An exposed β-strand edge poses two chemical problems at once: its backbone needs hydrogen-bond partners, while the greasy side chains beside it need cover from water. A binder has to supply both without stranding the polar and charged groups nearby. The site here is of that kind, on a chemotaxis phosphatase CheX-like domain-containing protein from Actinomycetes, and the binder is a 66-residue miniprotein.

Target sequence: MIAAVEPEIGDVYAVVEEVWSTFLGTDEPILPEVAPVDRPQEWTAMTTVGGAWEGAVLVAVTDRLARDVAAAMLALDPADLAPEDVSDALGELVNVIGGNVKSLMPGPSTLSLPLVASGAVPASHQRREVCRLDLSWRRQSLCVSVCVPTGASPDPGPTPDSSTSTSTSEETR

Starting binder: SPPLEVTFEPGGKKITVTIVPRPGVPASDENQKAINNFLEEIFENPEDVDELKKIVKEFIEKEKKQ

This is the structural model for those sequences.
């Protein structure tokens, strides 16, 4: 039985809500986007989970939302932030979100060092996105993604996973 | 340790990548591999990616020794 190798989207949403309320300590709620939106392209923070479960957690945000997160963490006005304040804050954010996602999945496992990129960042092509949340905070967009490695490798060893080859039938649910 | 910050201009657009060490997040070879794969996904110029991978490797090896 290949059970629960992917987190449930509702559980990931609950993680993000808890992070916003507890870690950021803000009264302003994070909300699902009402209409489809493009993934923000201005900042991406990432961490990976390795071990018994392997995956990646990505947080993509607008520049304004990134600055508002940093300002909340530092108790500063957004206009007073240095660029390193923003990248540090986003690293903290993805570490906290990633740690909670890790806790939803089988262990033992570890997080990687967070990586934060600014500027024009292309979409991921090397991992399969298994969960995507399009959210807003203070009318600014954020996208939280959970990804797993694409496809099985020929090298993984003799485990008899997915031997039933049920390519489409189980997805009719 | 201070964060590693690298700035470059793929296609004329300035991009800054920051790798932030965290006390509760140990550096490892698997973490380095995952970060390198992320870099390959965000940056299209192979020469920029290769140089960043070298810089990241040196940083990760330093963080393993901390």

All structures and binding effects described here are predicted by computer, and none is measured in a laboratory.

At the start, binder residues Thr16, Thr18 and Val20, in and just after the second strand, pair their backbones with target Ser118, Val116 and Pro114. The binder's first helix lies alongside, setting Phe38 against target Met46 and Leu115. Each mutant is compared with the parent sequence, meaning the best design up to that point.

## Mutant 1: V25I/N31G

V25I/N31G is predicted to be neutral. In the loop after the binder's strand, Val25 touches target Leu113, and the larger isoleucine also reaches Leu111 and Ser112. In the helix, glycine gives up most of Asn31's contact with target Ser112. The gain and loss may offset each other, and neither replacement is kept.

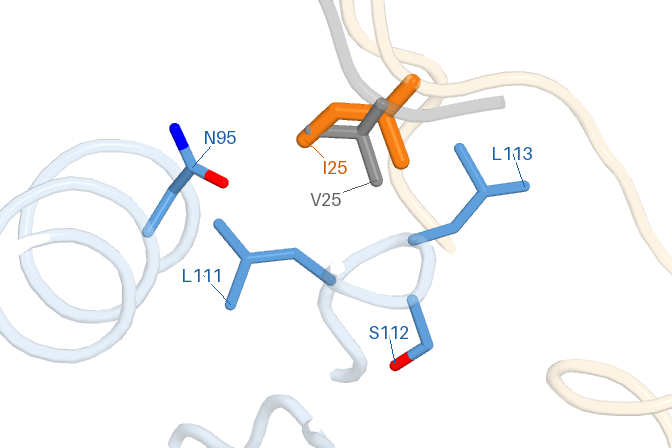
V25I beside target Leu111, Ser112 and Leu113, with the old side chain gray, the new one orange and target residues blue. Dashes in these pictures mark polar contacts in a single prediction; a bond that most other predictions lack is treated as absent in the text.

## Mutant 2: I19K/F38P

The prediction for I19K/F38P is deleterious. Binder Ile19 normally rests on target Leu113, and Phe38 on Met46 and Leu115, but the mutant cannot be placed reliably. Lysine brings charge to a greasy surface, while proline removes an aromatic ring and tends to break helices. Either could be responsible.

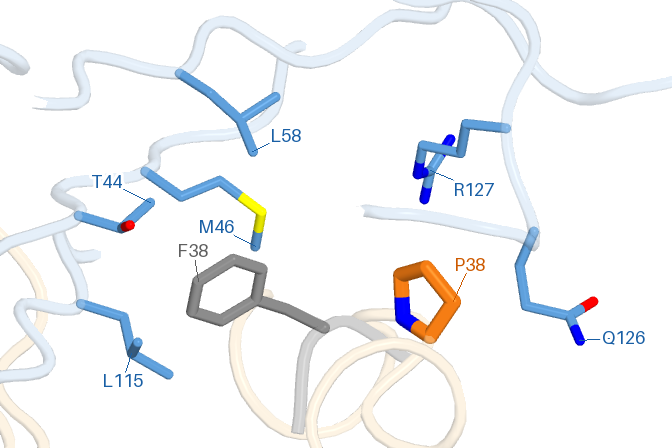
F38P laid onto the earlier pose, near target Met46, Leu58 and Leu115.

## Mutant 3: T16S/A34E

T16S/A34E comes out neutral in the prediction. Serine preserves the binder strand's backbone pairing with target Ser118, though it drops another hydrogen bond to that residue. On the helix, Glu34 keeps alanine's contact with target Thr48, reaches Met46 and forms a salt bridge with Arg127. The cost of pulling water off those charges may cancel the gain, and the parent sequence stays.

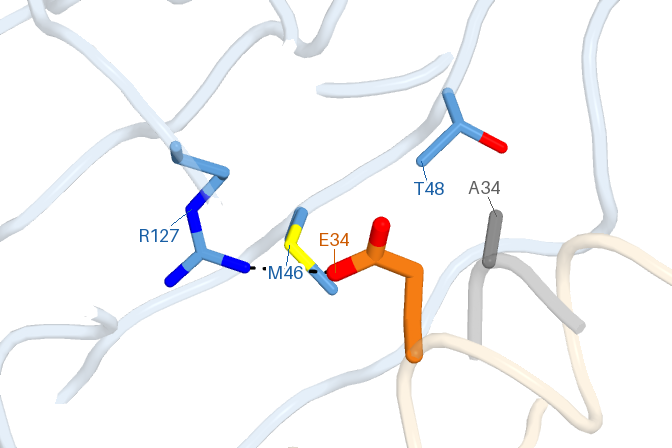
A34E with target Met46, Thr48 and Arg127.

## Mutant 4: E41L

E41L is predicted to be beneficial. Glu41, late in the binder's first helix, lies against target Ser124 and Gln126 and hydrogen-bonds to the latter's backbone. Leucine instead leans on target Arg127 and Pro149, with its own backbone bonding to Arg127.

The binder shifts, bringing Phe38 onto target Thr47 and Thr48 while Asn31, Ala34 and Ile35 lose contacts. A nonpolar side chain probably settles against this surface more easily than a carboxylate. Leu41 joins the parent sequence.

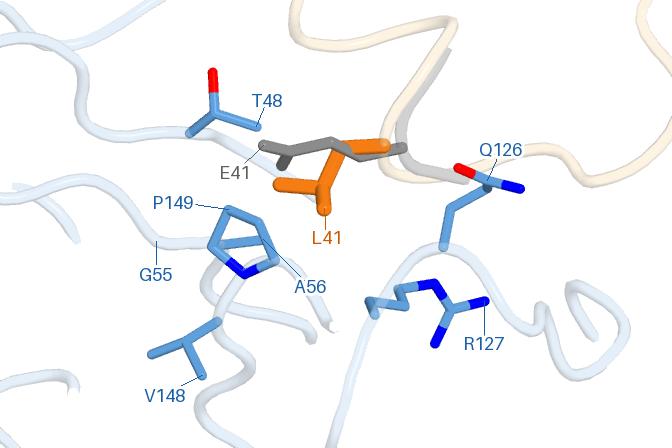
E41L near target Gln126, Arg127 and Pro149, with the old binder laid onto the new pose.

## Mutant 5: L41E/I42V

L41E/I42V has a deleterious predicted effect. The restored glutamate returns to target Ser124 and Gln126 and even makes a salt bridge with Arg127. Next door, binder Ile42 had covered target Met46 and Leu58, whereas valine only grazes Val121 and Pro122 in a shifted pose. The salt bridge apparently cannot repay the lost nonpolar contact, although the two replacements are not separated here.

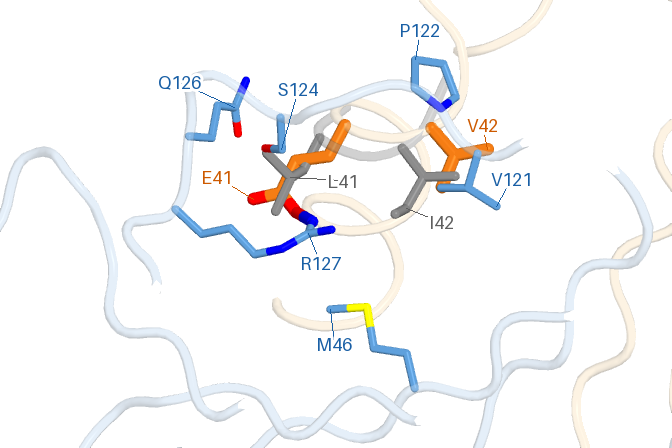
L41E/I42V near target Met46, Pro122, Ser124 and Arg127, with the old binder laid onto the new pose.

## Mutant 6: I19R/L41S

I19R/L41S is predicted to be strongly deleterious. In the parent sequence, Ile19 meets target Leu115, and Leu41 meets Arg127 and Pro149. With both made polar, no dependable binding arrangement emerges, plausibly because strand and helix each lose a hydrophobic foothold.

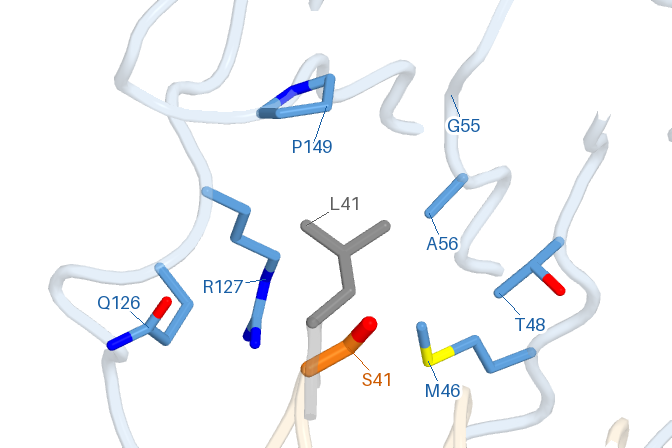
L41S among target Met46, Thr48, Arg127 and Pro149.

## Mutant 7: I19V

Removing one carbon with I19V is predicted to be beneficial. This strand side chain moves from target Leu115 to Leu113 as the binder repositions. Binder Lys13 and Ile15 now touch target Ala120, and Lys14 pairs with its backbone, although Thr18 leaves target Ser87.

Valine keeps the β-branched, nonpolar character that suits a strand, and its smaller size may let the strand seat better. It is carried forward.

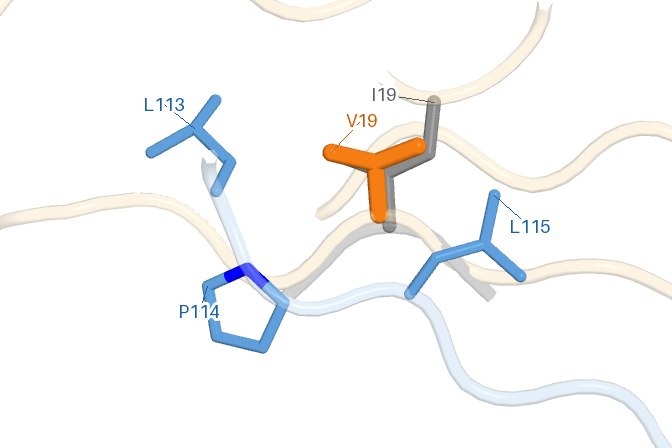
I19V beside target Leu113, Pro114 and Leu115.

## Mutant 8: T18I

For T18I, the predicted effect is deleterious. Isoleucine keeps threonine's backbone bond to target Val116 and adds contact with Ser87. However, the pose moves, and binder residues 13 to 15 lose their hold on target Ala120. A local gain seems to be paid for farther along the strand.

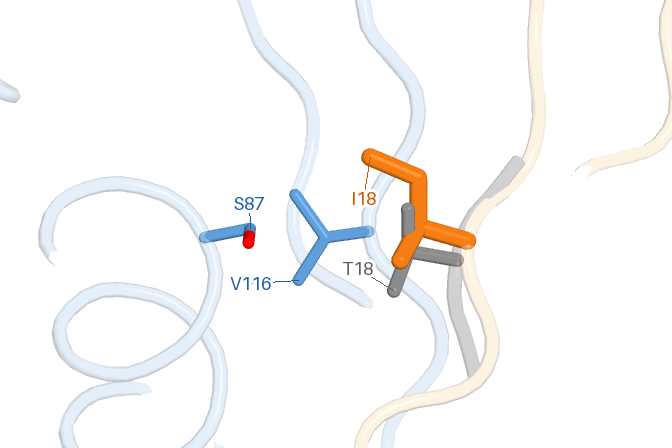
T18I with target Ser87 and Val116.

## Mutant 9: I15F

I15F is predicted to be deleterious. Ile15, on the binder's pairing strand, fits against target Ala120 and Val121, while phenylalanine lands on Pro122. Binder Phe38 also loses target Ala117, and Leu41 loses Met46, suggesting that the bulky ring disturbs the helix's fit as well.

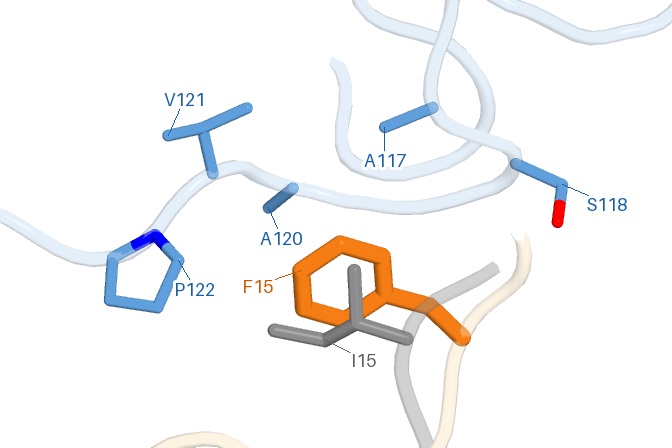
I15F near target Ala120, Val121 and Pro122.

## Mutant 10: R22W/E44M

The pair R22W/E44M is strongly deleterious in the prediction. Binder Arg22 hydrogen-bonds to target Asn95 and the Ser112 backbone and lies on Leu113, while Glu44, in another loop, touches target Arg127. Tryptophan cannot reproduce arginine's spread of hydrogen-bond donors. That is a plausible cause, but the mutant's placement is uncertain and Met44 may contribute.

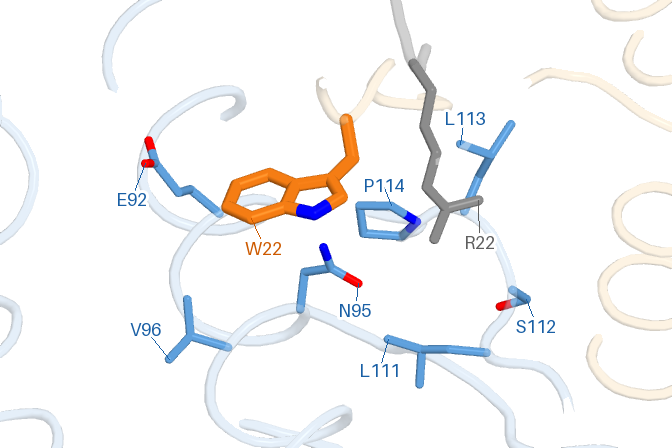
R22W among target Asn95, Ser112 and Leu113.

## Mutant 11: I15Y/T16V

I15Y/T16V is predicted to be highly deleterious. Binder Tyr15 keeps contact with target Ala120 and bonds to its backbone, but trades Val121 for Pro122. Val16 retains threonine's pairing with target Ser118. As the pose shifts, binder Lys14 loses its backbone pairing and Val17 leaves target Ala117. Together with I15F, this suggests that rings fit poorly at position 15, though T16V may add to the damage.

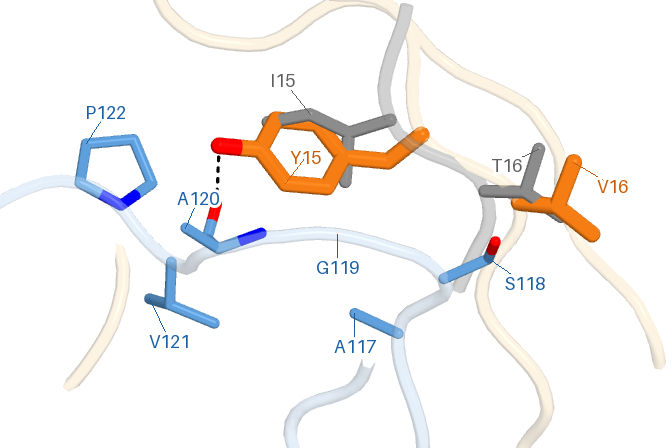
I15Y/T16V along target Ala117 to Pro122.

## Mutant 12: V20L/N37D

A beneficial effect is predicted for V20L/N37D. Just beyond the binder's strand, Leu20 keeps valine's backbone bond and contact with target Pro114 and extends to Asp88 and Gly91 on a target helix. Binder Asp37 touches and hydrogen-bonds to target Thr48, just as asparagine did.

In the adjusted pose, binder Val19 gains target Leu115 and Arg22 bonds to the Leu111 backbone, while Lys13 and Lys14 release target Ala120. Leucine's longer reach is an appealing explanation, but neither replacement is tested alone. Both enter the parent sequence.

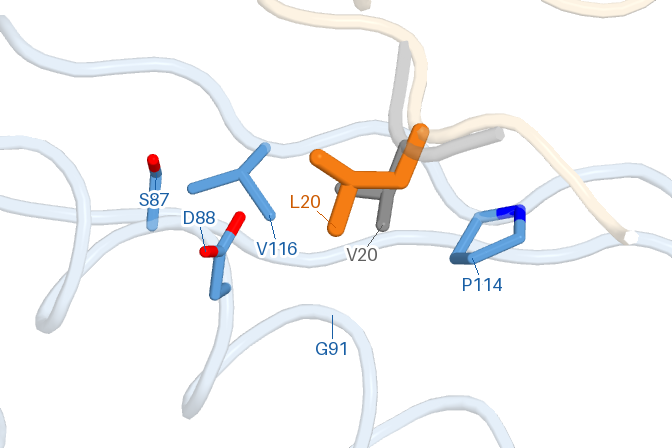
V20L with target Asp88, Gly91 and Pro114.

## Mutant 13: L20E/L41E

L20E/L41E is predicted to be severely deleterious. Binder Glu20 loses the backbone bond to target Pro114 and puts a negative charge near Asp88. Binder Leu41, by now nestled among target Met46, Leu58, His125, Arg128 and Cys147, becomes a glutamate that rests only on Ser124. Charge repulsion and lost hydrophobic burial probably both count.

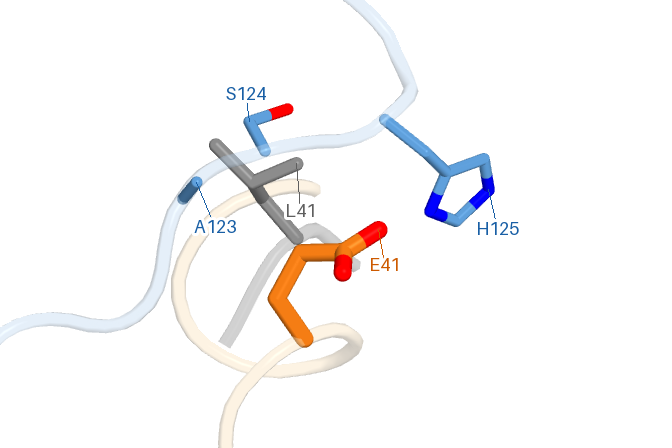
L41E near target Ala123, Ser124 and His125, with the old binder laid onto the new pose.

## Mutant 14: V25I/I42N/E44D

The triple replacement V25I/I42N/E44D is predicted to be beneficial. At the end of the binder's helix, Asn42 keeps isoleucine's contact with target Val121 and its backbone bond to Ser124, and exchanges packing against Pro122 and His125 for a hydrogen bond to His125. Where binder Glu44 simply touched target Ser124, Asp44 hydrogen-bonds to it and forms a salt bridge with Arg127.

Binder Ile25 makes no lasting contact, where valine had brushed target Leu113. Short polar side chains seem to suit the target loop around Ser124, but the credit cannot be divided, and all three replacements are kept.

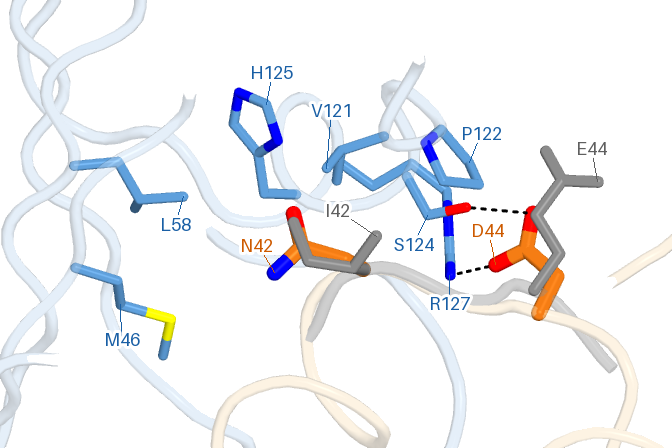
I42N/E44D with target Val121, Ser124, His125 and Arg127.

## Mutant 15: V19M

V19M carries a strongly deleterious prediction. Binder Val19 spans target Leu113 and Leu115, while methionine holds only Leu115. Binder Leu20 also loses target Asp88, and Asp37 its hydrogen bond to Thr48. Since valine also outperforms isoleucine, this position appears to need compactness as well as hydrophobicity.

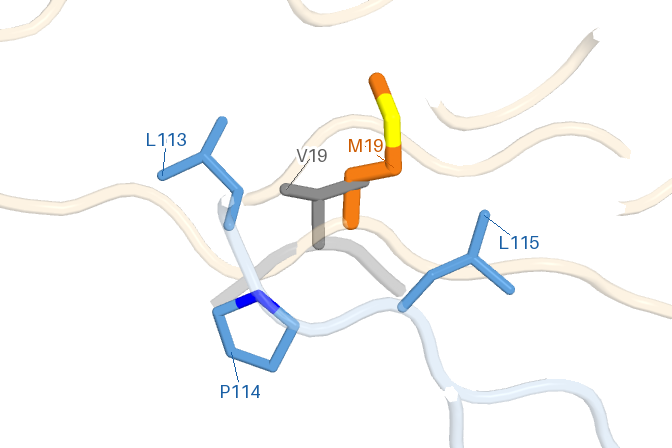
V19M beside target Leu113, Pro114 and Leu115.

## Mutant 16: I15V

I15V is predicted to be deleterious. Binder Ile15 now only skims the target around Ala120, and valine makes contact with target Gly119, so the local contacts do not explain the result. The cost may lie elsewhere, since binder Leu41 loses target Leu58 and His125. Isoleucine stays.

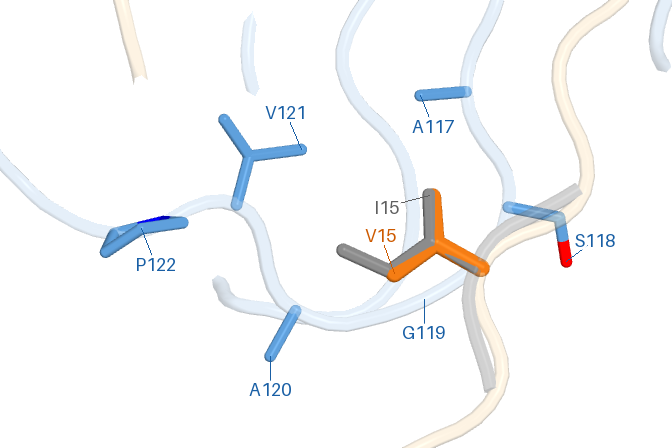
I15V near target Gly119, Ala120 and Val121.

## Mutant 17: A34I/F38V

With A34I/F38V, the predicted effect is highly deleterious. Binder Phe38 covers target Met46, Leu115, Ala117 and Val121, while Ala34 sits at the fringe of Leu113 and Leu115. The mutant finds no trustworthy pose. Valine probably cannot fill the ring's space, and two new β-branched residues may also weaken the helix.

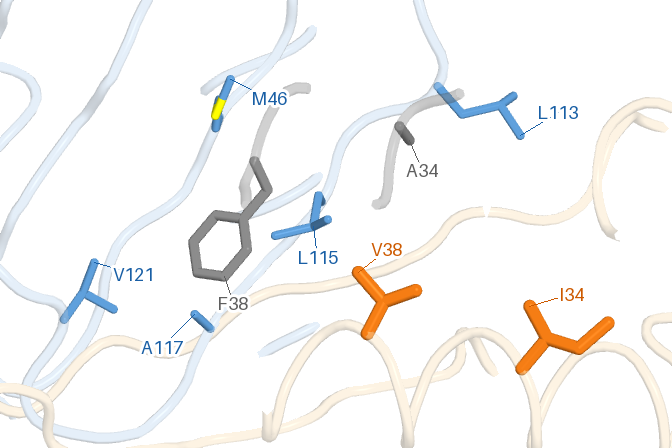
A34I/F38V laid onto the earlier pose, near target Met46, Leu113, Leu115 and Val121.

## Mutant 18: V17S/N42W

V17S/N42W is predicted to be strongly deleterious. Binder Val17 normally lies on target Leu115 and Ala117, and Asn42 fits beside Val121 while bonding to His125. Serine removes nonpolar surface and tryptophan may crowd the target loop, but with no reliable model of the complex, both remain guesses.

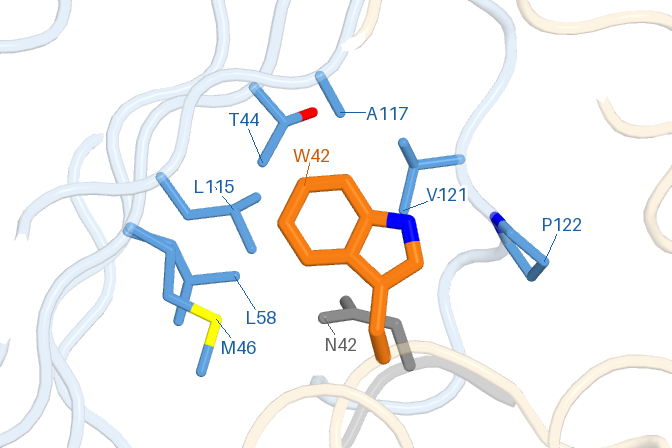
N42W laid onto the earlier pose, near target Met46, Leu58, Val121 and Pro122.

## Mutant 19: N31A/D48E

N31A/D48E is beneficial in the prediction, and both replacements are kept. Binder Asn31 only brushes target Leu113, and Ala31 has no persistent contact. Position 48, in the binder's second helix, has none before or after.

Elsewhere, binder Ile25 and Ile35 gain target Leu113 and Leu115 respectively, while Leu20, Asp37 and Leu41 each lose an interaction. The contacts give no clear explanation, though alanine and glutamate both favor helices more than the residues they replace.

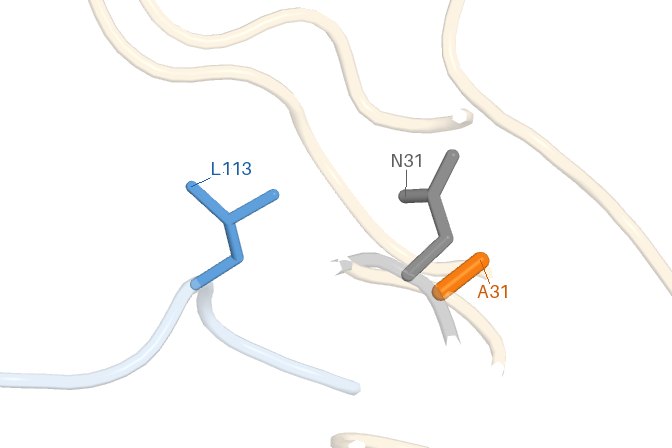
N31A with target Leu113.

## What this target wants

The best design overall is mutant 19, which carries I19V/V20L/V25I/N31A/N37D/E41L/I42N/E44D/D48E relative to the start. It is predicted to be far better than the starting binder, and its interface is modelled with confidence.

Final binder: SPPLEVTFEPGGKKITVTVLPRPGIPASDEAQKAINDFLELNFDNPEEVDELKKIVKEFIEKEKKQ

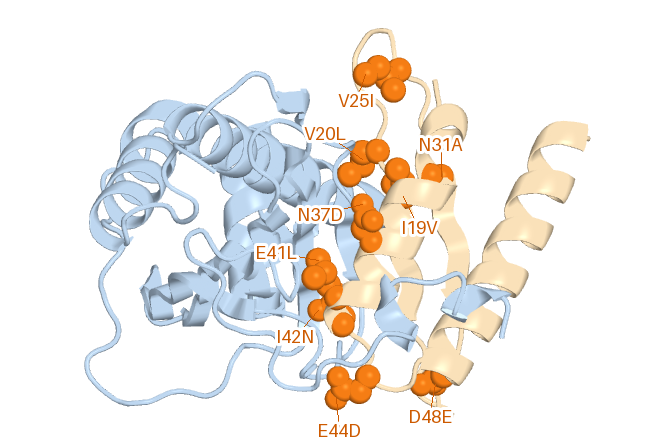
The whole final complex, with the target pale blue, the binder pale orange and side chains that differ from the start as orange spheres.

The predictions favor a binder strand whose positions 16, 18 and 20 pair with the backbone of target Ser118, Val116 and Pro114. Between those bonds, compact nonpolar side chains at 17 and 19 cover target Leu113, Leu115 and Ala117, with the clearest evidence for valine at 19. Isoleucine is the best residue tried at binder position 15, and threonine is preferred to isoleucine at 18.

On the binder's helix, they favor Phe38 and Leu41 over the hydrophobic patch around target Met46. At one end of the interface, binder Leu20 reaches target Asp88, and Arg22 hydrogen-bonds to Asn95 and the nearby target backbone. At the other, short polar residues at 42 and 44 meet the target loop from Val121 to His125. Apart from Leu41, these preferences rest on mutants with several replacements and are less certain.

The predictions disfavor rings at binder position 15, long side chains at 19 and, in the combinations tried, glutamate facing target Asp88, a polar residue at 41, or the loss of Phe38 or Arg22. An added contact or salt bridge is a poor guide by itself, so judge each replacement by how the strand and helix sit together afterward.